Designing a minibinder against a DUF7676 family protein

The target was a DUF7676 family protein from Mycobacteriales, possibly a single domain of it. Its binding site combined an exposed strand edge, a neighbouring hydrophobic surface and several arginines. Structures and binding effects alike were predicted by computation, with no experimental measurements.

Target sequence: MTVVFDPENYWNDMWFGLLIEGSALEVAAPNAPKKIGMYDGYITVDFGRWHFPLCIGEHTASGPELGRIRRCGRAELYRRIGRDDTVTSWGLRMFNGRDEQMLTIMLPPRSSPTPNS

Starting binder, 94 residues: SRERLRRQLAAIREAVERGDASALRSSVFEFLYSQVDSQSPEPDDGGEEYVVVSAEYLIYILLSFLRAASYLDSGDLDAARRTFEEYESYVERN

Predicted structure:
Amino acid sequence: MTVVFDPENYWNDMWFGLLIEGSALEVAAPNAPKKIGMYDGYITVDFGRWHFPLCIGEHTASGPELGRIRRCGRAELYRRIGRDDTVTSWGLRMFNGRDEQMLTIMLPPRSSPTPNS
Amino acid sequence: SRERLRRQLAAIREAVERGDASALRSSVFEFLYSQVDSQSPEPDDGGEEYVVVSAEYLIYILLSFLRAASYLDSGDLDAARRTFEEYESYVERN
Repeated sequence: MTVVFDPENYWNDMWFGLLIEGSALEVAAPNAPKKIGMYDGYITVDFGRWHFPLCIGEHTASGPELGRIRRCGRAELYRRIGRDDTVTSWGLRMFNGRDEQMLTIMLPPRSSPTPNS
Repeated sequence: SRERLRRQLAAIREAVERGDASALRSSVFEFLYSQVDSQSPEPDDGGEEYVVVSAEYLIYILLSFLRAASYLDSGDLDAARRTFEEYESYVERN
């Protein structure tokens, strides 16, 4: 099967998820971001109809303890390995200062196999 | 490897300079995926492999370059170039 890449809407290959015990919300990027901004440690990615703020930098407005808890303290760039030892998907998952999962970004398929090292 | 990094950054620069949003997007994602290739990823209990990354630096790179691709998609070449120049200044300062 040949996967046809649609350059006019390639943003739909990127998904954003909030994944907690017992529930998930997963939304595809509907288009290119209309706006991306940083304010008080939060990056806000605005697609128009919806946006997400994500605390990845120094957040001081709520005091140092809450700033540390809210801020992404650990991020993992991951890939899923299928039964035939090929990579089936890619993602970036993030955890706050309490090691609770925050946003996961589900990345598009890689266009080529793992390169030689 | 430093040589691989240099080639990947050059590919990103060339895509911006010729206004090729598809190539820019592909180069940015390839840059990210190669981070796992260049490290010894750890398995987890769900059939996945991962590396720990600096969230601020990596997300800044990802979103800055995807913002530049968004400008190219809309035909705003000057904004795309300014975005890439801001990234270069950030790297030079840090």

The binder's strand paired with the target's backbone between A75 and I81. Its second helix lay across target L77, W90 and L107, offering acids to R79 and R110, while its third covered target W11, M14, I43 and I56. Each trial edited the baseline, meaning the best design so far.

In trial 1, L32V+Y33F+E49D underperformed in silico and was dropped. Without its hydroxyl, binder residue 33 lost the hydrogen bond to the target's P108 backbone, and it also left L107. Binder D49 kept the salt bridge to target R79 but no longer reached I81. Either loss could have contributed.

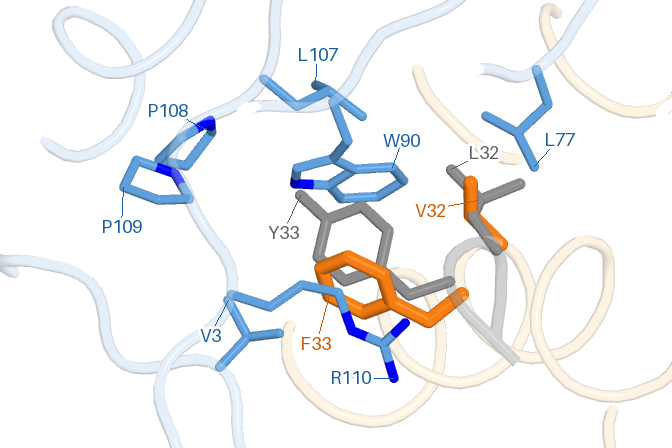
Y33F and L32V near target L77, W90 and P108, with old side chains gray, new ones orange and target residues blue. These views use one predicted model apiece and draw its polar contacts as dashes; some don't hold up in repeat predictions, and the text doesn't count them.

Trial 2 made D37Y+E56A+L63N, and predicted affinity fell steeply. The edits removed the acids paired with target R79, R110 and R71, and replaced a leucine against target I43 with a polar amide. The binder could not be placed reliably, so its new contacts were unknown.

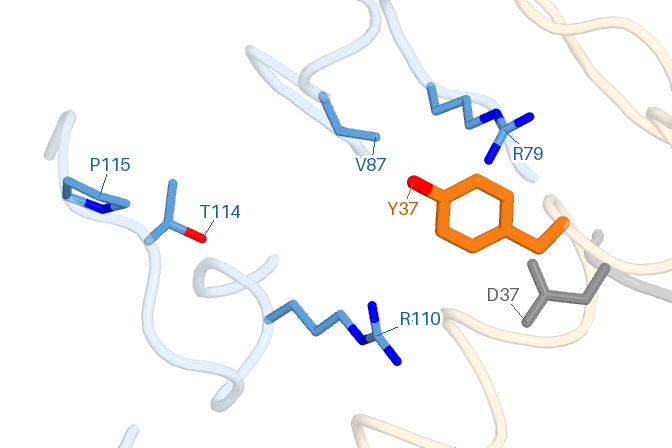
D37Y beside target R79 and R110.

With F29T+V51P+L66F+R67A, trial 3 underperformed in silico. Proline has no amide hydrogen, and binder residue 51 lost its backbone bond to target L77. The small threonine gave up the phenylalanine's contacts with target M14 and P108. The binder shifted, and new packing along its third helix apparently did not compensate.

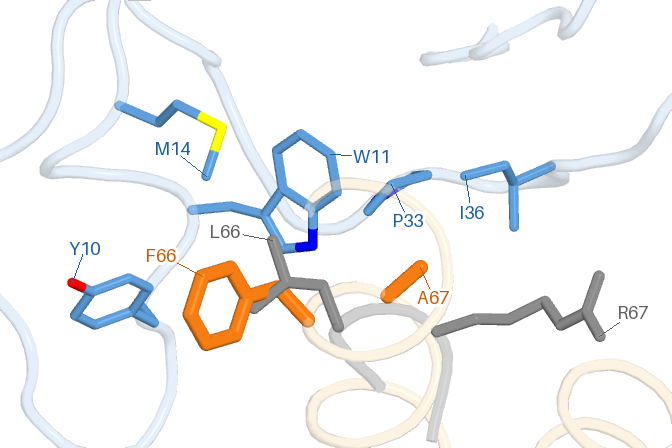
L66F and R67A with target Y10, W11, M14, P33 and I36.

Trial 4, Q35E+V36A+D37E, lowered predicted affinity. Binder E35 only grazed target L77, A36 no longer reached target R79, and E37 paired with target R110 alone. Keeping the charge at position 37 had not preserved both salt bridges.

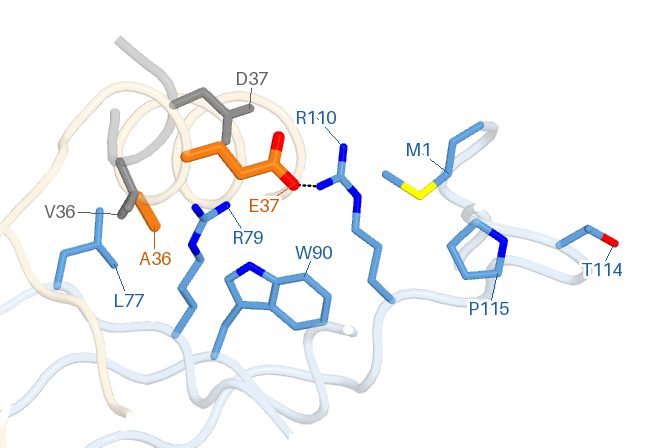
D37E and V36A among target L77, R79, W90 and R110.

In trial 5, E30S+V36N+D37N+E49P underperformed badly in silico. No dependable binding arrangement emerged. Plausible causes were the removal of acids facing target R79 and R110, a polar group on the hydrophobic surface, and a proline interrupting the strand pairing.

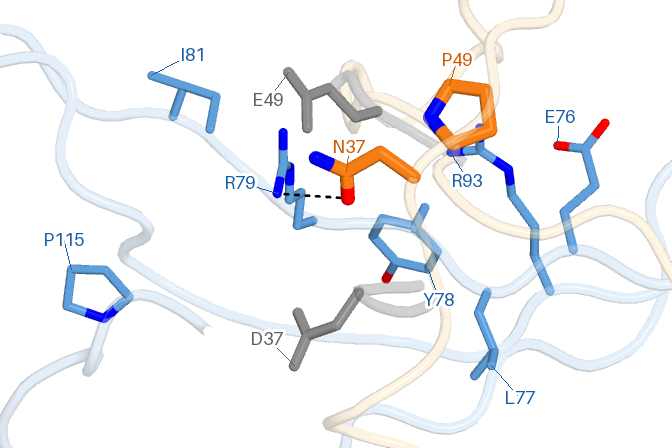
E49P and D37N near target Y78, R79 and I81.

Trial 6 introduced R25Y+F29Q+Y33E, and predicted affinity dropped sharply. All the new side chains found partners, with binder Q29 taking over the bond to the target's P108 backbone. However, the two original rings' contacts with target M14 and L107 disappeared, as did salt bridges elsewhere. Losing both rings together may have been too costly.

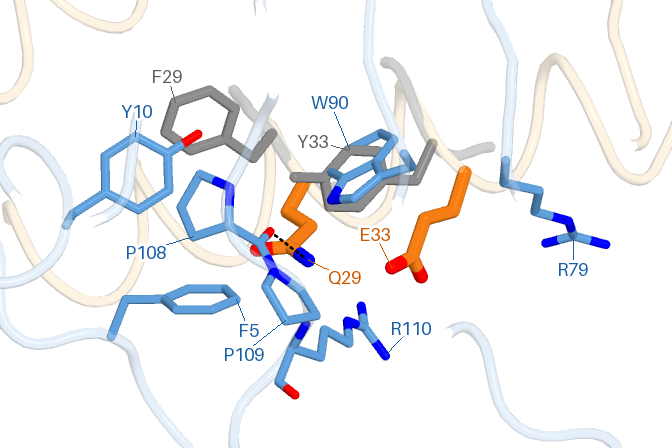
Y33E and F29Q with target W90, P108 and R110.

D37L+E49D+V51I+A55T, in trial 7, underperformed in silico. Binder I51 and T55 added packing against target L77 and I56, respectively, but leucine could not replace the aspartate's salt bridges to target R79 and R110. Binder Y33 also lost its hydrogen bond.

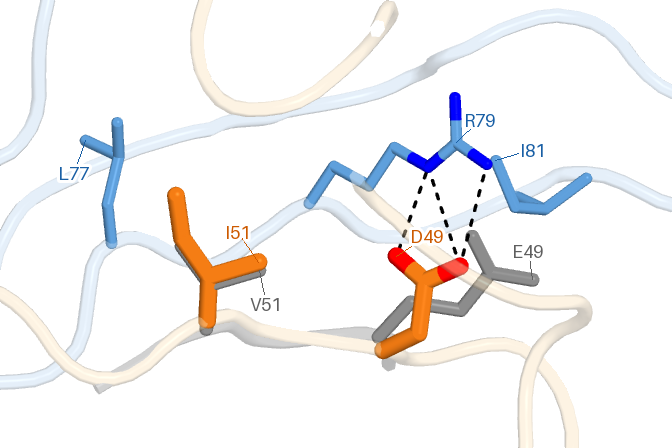
E49D and V51I alongside target L77, R79 and I81.

Trial 8 combined V36Q+D37E+S89R, and predicted affinity fell. Binder Q36 hydrogen-bonded to the target backbone at L77 and Y78, but E37 held no lasting contact, again suggesting that glutamate substituted poorly there. Binder residue 89 stayed out of the interface. The starting design remained the baseline.

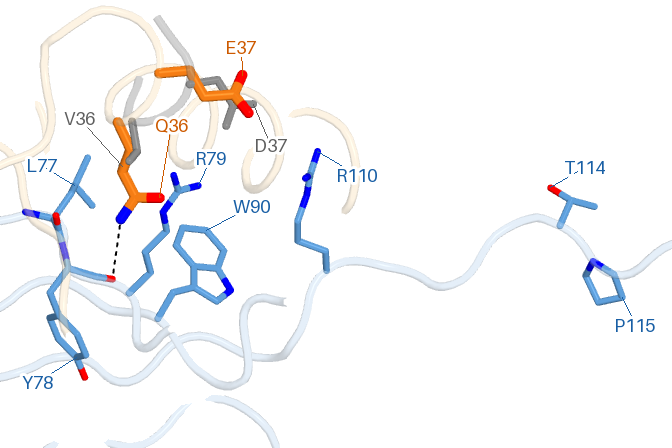
V36Q and D37E near target L77, Y78, R79 and R110.

In trial 9, L32M+Y33E+E48V outperformed in silico and became the baseline. Binder M32 spanned target L77 and W90, E33 formed a salt bridge with target R110, and the retained F29 moved onto target W90. Binder V48 gave up its salt bridges but still lay against target Y78 and R80. Since Y33E had also appeared in trial 6, the accompanying edits seemed to matter.

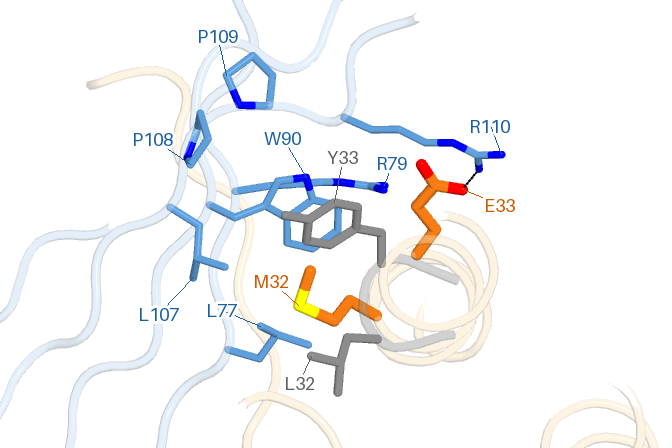
Y33E and L32M with target L77, W90 and R110.

Trial 10, E30F+V48I+D73K, left predicted affinity about level and was not kept. Binder I48 touched the same target residues as valine, F30 rested on target R110 without a salt bridge, and K73 met target Y10 instead of P7. Gains and losses may have cancelled.

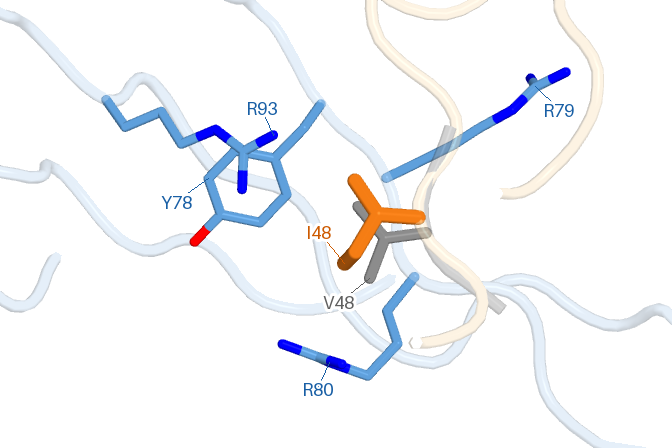
V48I beside target Y78 and R80.

With M32Y+E33S+V53W+L62V in trial 11, predicted affinity fell. Binder S33 exchanged the salt bridge to target R110 for a hydrogen bond to R79. Binder W53 kept its backbone bond but lost valine's packing on target A75 and L77, perhaps because the indole was too bulky to settle there.

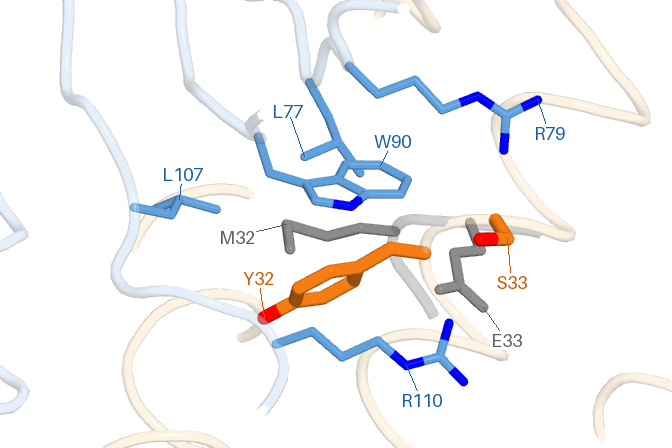
M32Y and E33S among target L77, R79, W90 and R110.

Trial 12 made Q35F+Y50I+S64V and underperformed in silico. Binder F35 only brushed target L77, while I50 retained the tyrosine's partners, target E76 and Y78, and V64 remained marginal. The contacts did not clearly explain the decline.

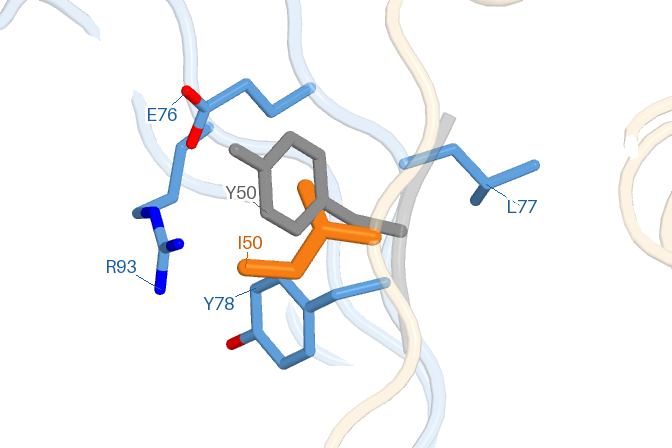
Y50I next to target E76 and Y78.

In trial 13, F29E+V36D+D37K sent predicted affinity far down. Binder residues 29 and 36 lost their packing on target W90, and K37 could not keep the salt bridge to target R79. Acids on a hydrophobic surface and a lysine facing an arginine were probably both unfavorable.

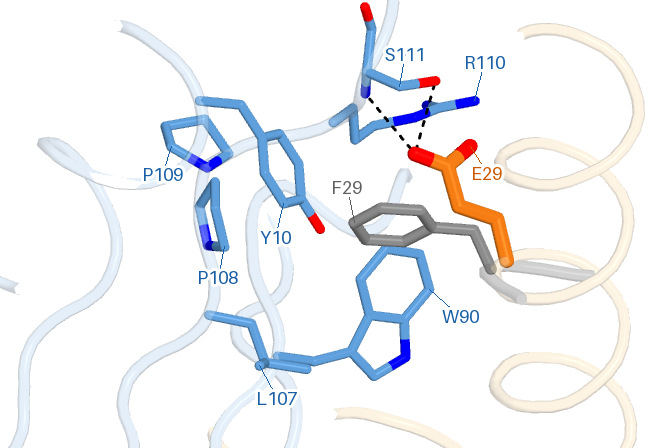
F29E near target W90, P109 and R110.

S26D+V51F+Y71K+D73I, in trial 14, underperformed by a wide margin in silico. Binder F51 kept its backbone bond and leaned on target R79, while binder V36 lost that arginine and Q35 left target L77. The ring may have crowded the second helix, though the contacts hardly accounted for so large a fall.

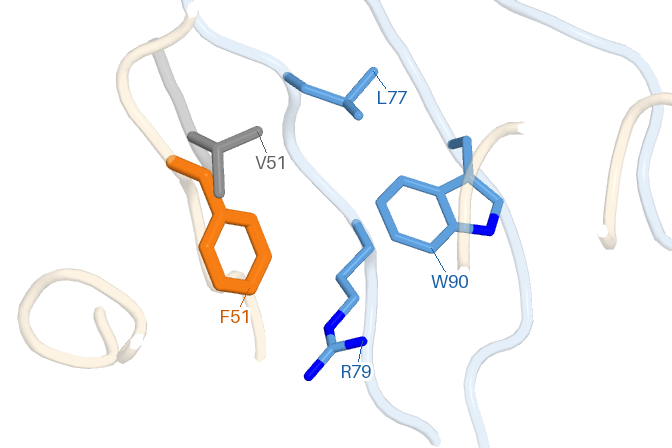
V51F with target L77, R79 and W90.

Trial 15, F29W+E33R+L66W, roughly matched the baseline in silico and was set aside. Binder W29 preserved aromatic packing on target W90, and W66 extended to target L107 and P108. That added burial may have offset the lost salt bridges from binder positions 30 and 33 to target R110.

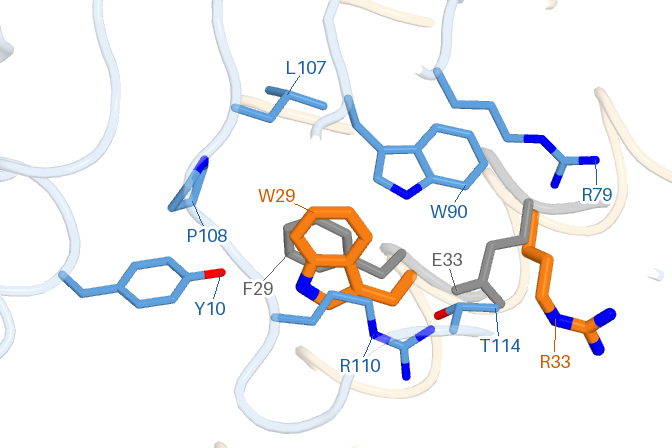
F29W and E33R near target W90, P108 and R110.

Trial 16 introduced M32F+E33Y+G46Q+A68M, and predicted affinity rose, giving a new baseline. Binder F32 nestled among target L77, L92 and L107, a leucine cluster suited to a nonpolar ring, and the restored Y33 regained its bond to the target's P108 backbone. The binder shifted, pairing its R25 with target D13. Binder Q46 and M68 made little or no contact, so the aromatic pair seemed the likelier cause, although it was not isolated.

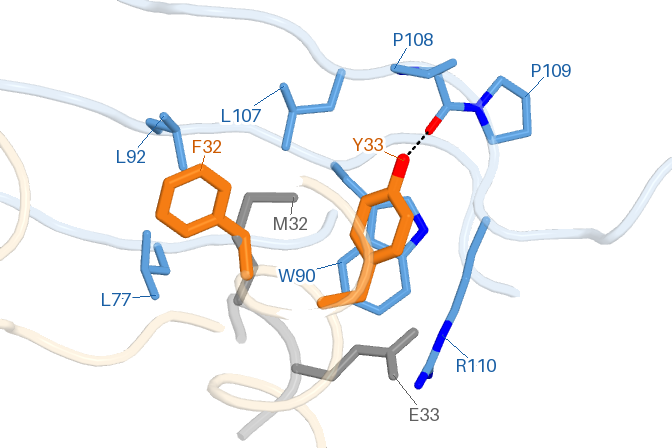
E33Y and M32F among target L77, W90, L92, L107 and P108.

In trial 17, Q35V+A55P+L63I outperformed in silico and was carried forward. Binder P55 added target G73 to its contact with R74, and binder I59 gained target M94. Binder V35 and I63 kept their respective partners, target L77 and I43. Proline often suits the start of a helix and may have steadied this one, but its share could not be separated.

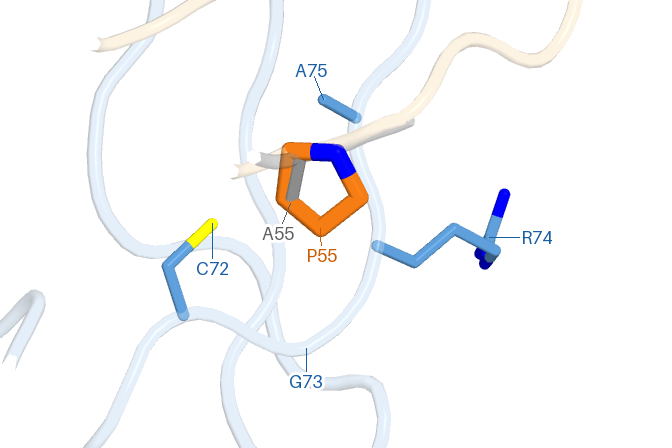
A55P beside target C72, G73, R74 and A75.

With F32V+V48H+R67T+A69E in trial 18, predicted affinity fell. Binder H48 gained hydrogen bonds to target R80 and R93, and E69 gained one to target Y10. However, binder V32 could not reach target L92 or L107, and T67 scarcely met target I36. The polar gains apparently did not repay the lost packing.

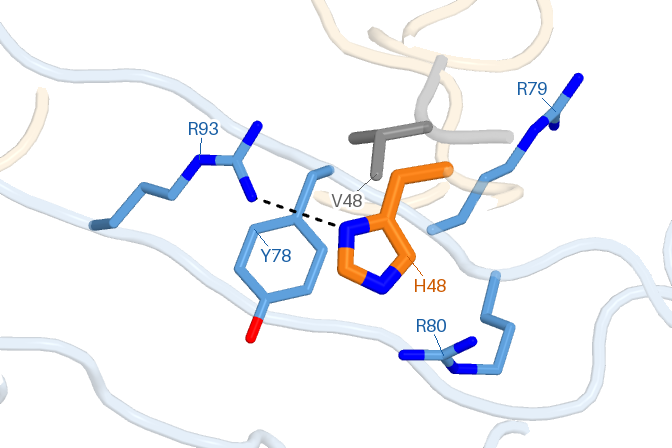
V48H with target Y78, R80 and R93.

Trial 19 made S22P+E56D+F65I, with little change in predicted affinity, and the baseline stood. Binder P22 stayed on target Y10 and D56 was peripheral. Binder I65 lost the ring's contacts with target W11 and M14, perhaps balanced by extra packing around binder P55.

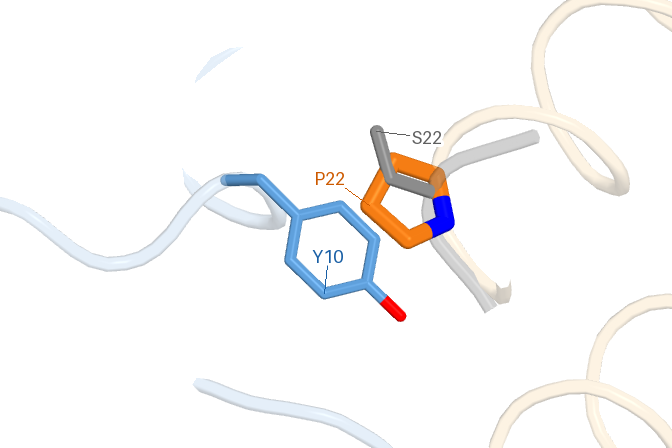
S22P next to target Y10.

The best design was therefore that of trial 17, which far outperformed the start in silico and differed from it by L32F+Q35V+G46Q+E48V+A55P+L63I+A68M. Its interface was modelled with confidence.

Final binder: SRERLRRQLAAIREAVERGDASALRSSVFEFFYSVVDSQSPEPDDQGVEYVVVSPEYLIYILISFLRMASYLDSGDLDAARRTFEEYESYVERN

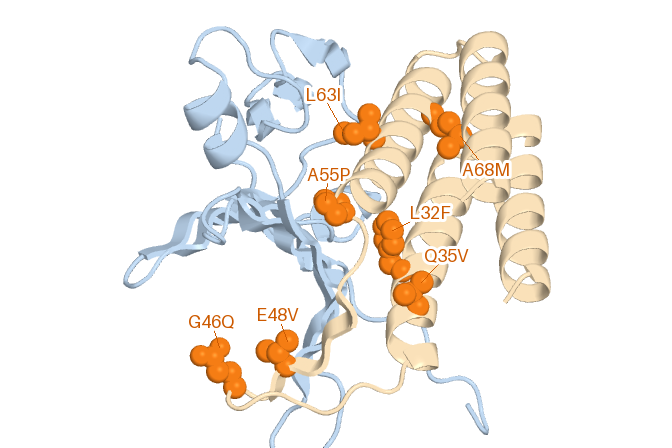
The whole final complex, with the target pale blue, the binder pale orange and side chains that differ from the start as orange spheres.

Because edits always came in groups, the preferences at single positions remained inferences. The predictions favored a binder that paired with the target's strand through the backbones of G47, E49, V51 and V53, and covered the hydrophobic surface around target L77, W90 and L107 with aromatics at binder positions 29, 32 and 33. Tyrosine at 33 added a hydrogen bond, although glutamate served in one setting. The best model also had valines at binder positions 35, 36 and 48, proline at 55, and a nonpolar third-helix face at 58, 59, 62, 63 and 66.

Around that core, the predictions favored binder acids facing target R79 and R110, especially D37 and E49; every design replacing either underperformed in silico. They disfavored combinations that put proline in the binder's strand, large rings at 51 or 53, polar residues at 29 or 36, or a side chain as small as valine at 32.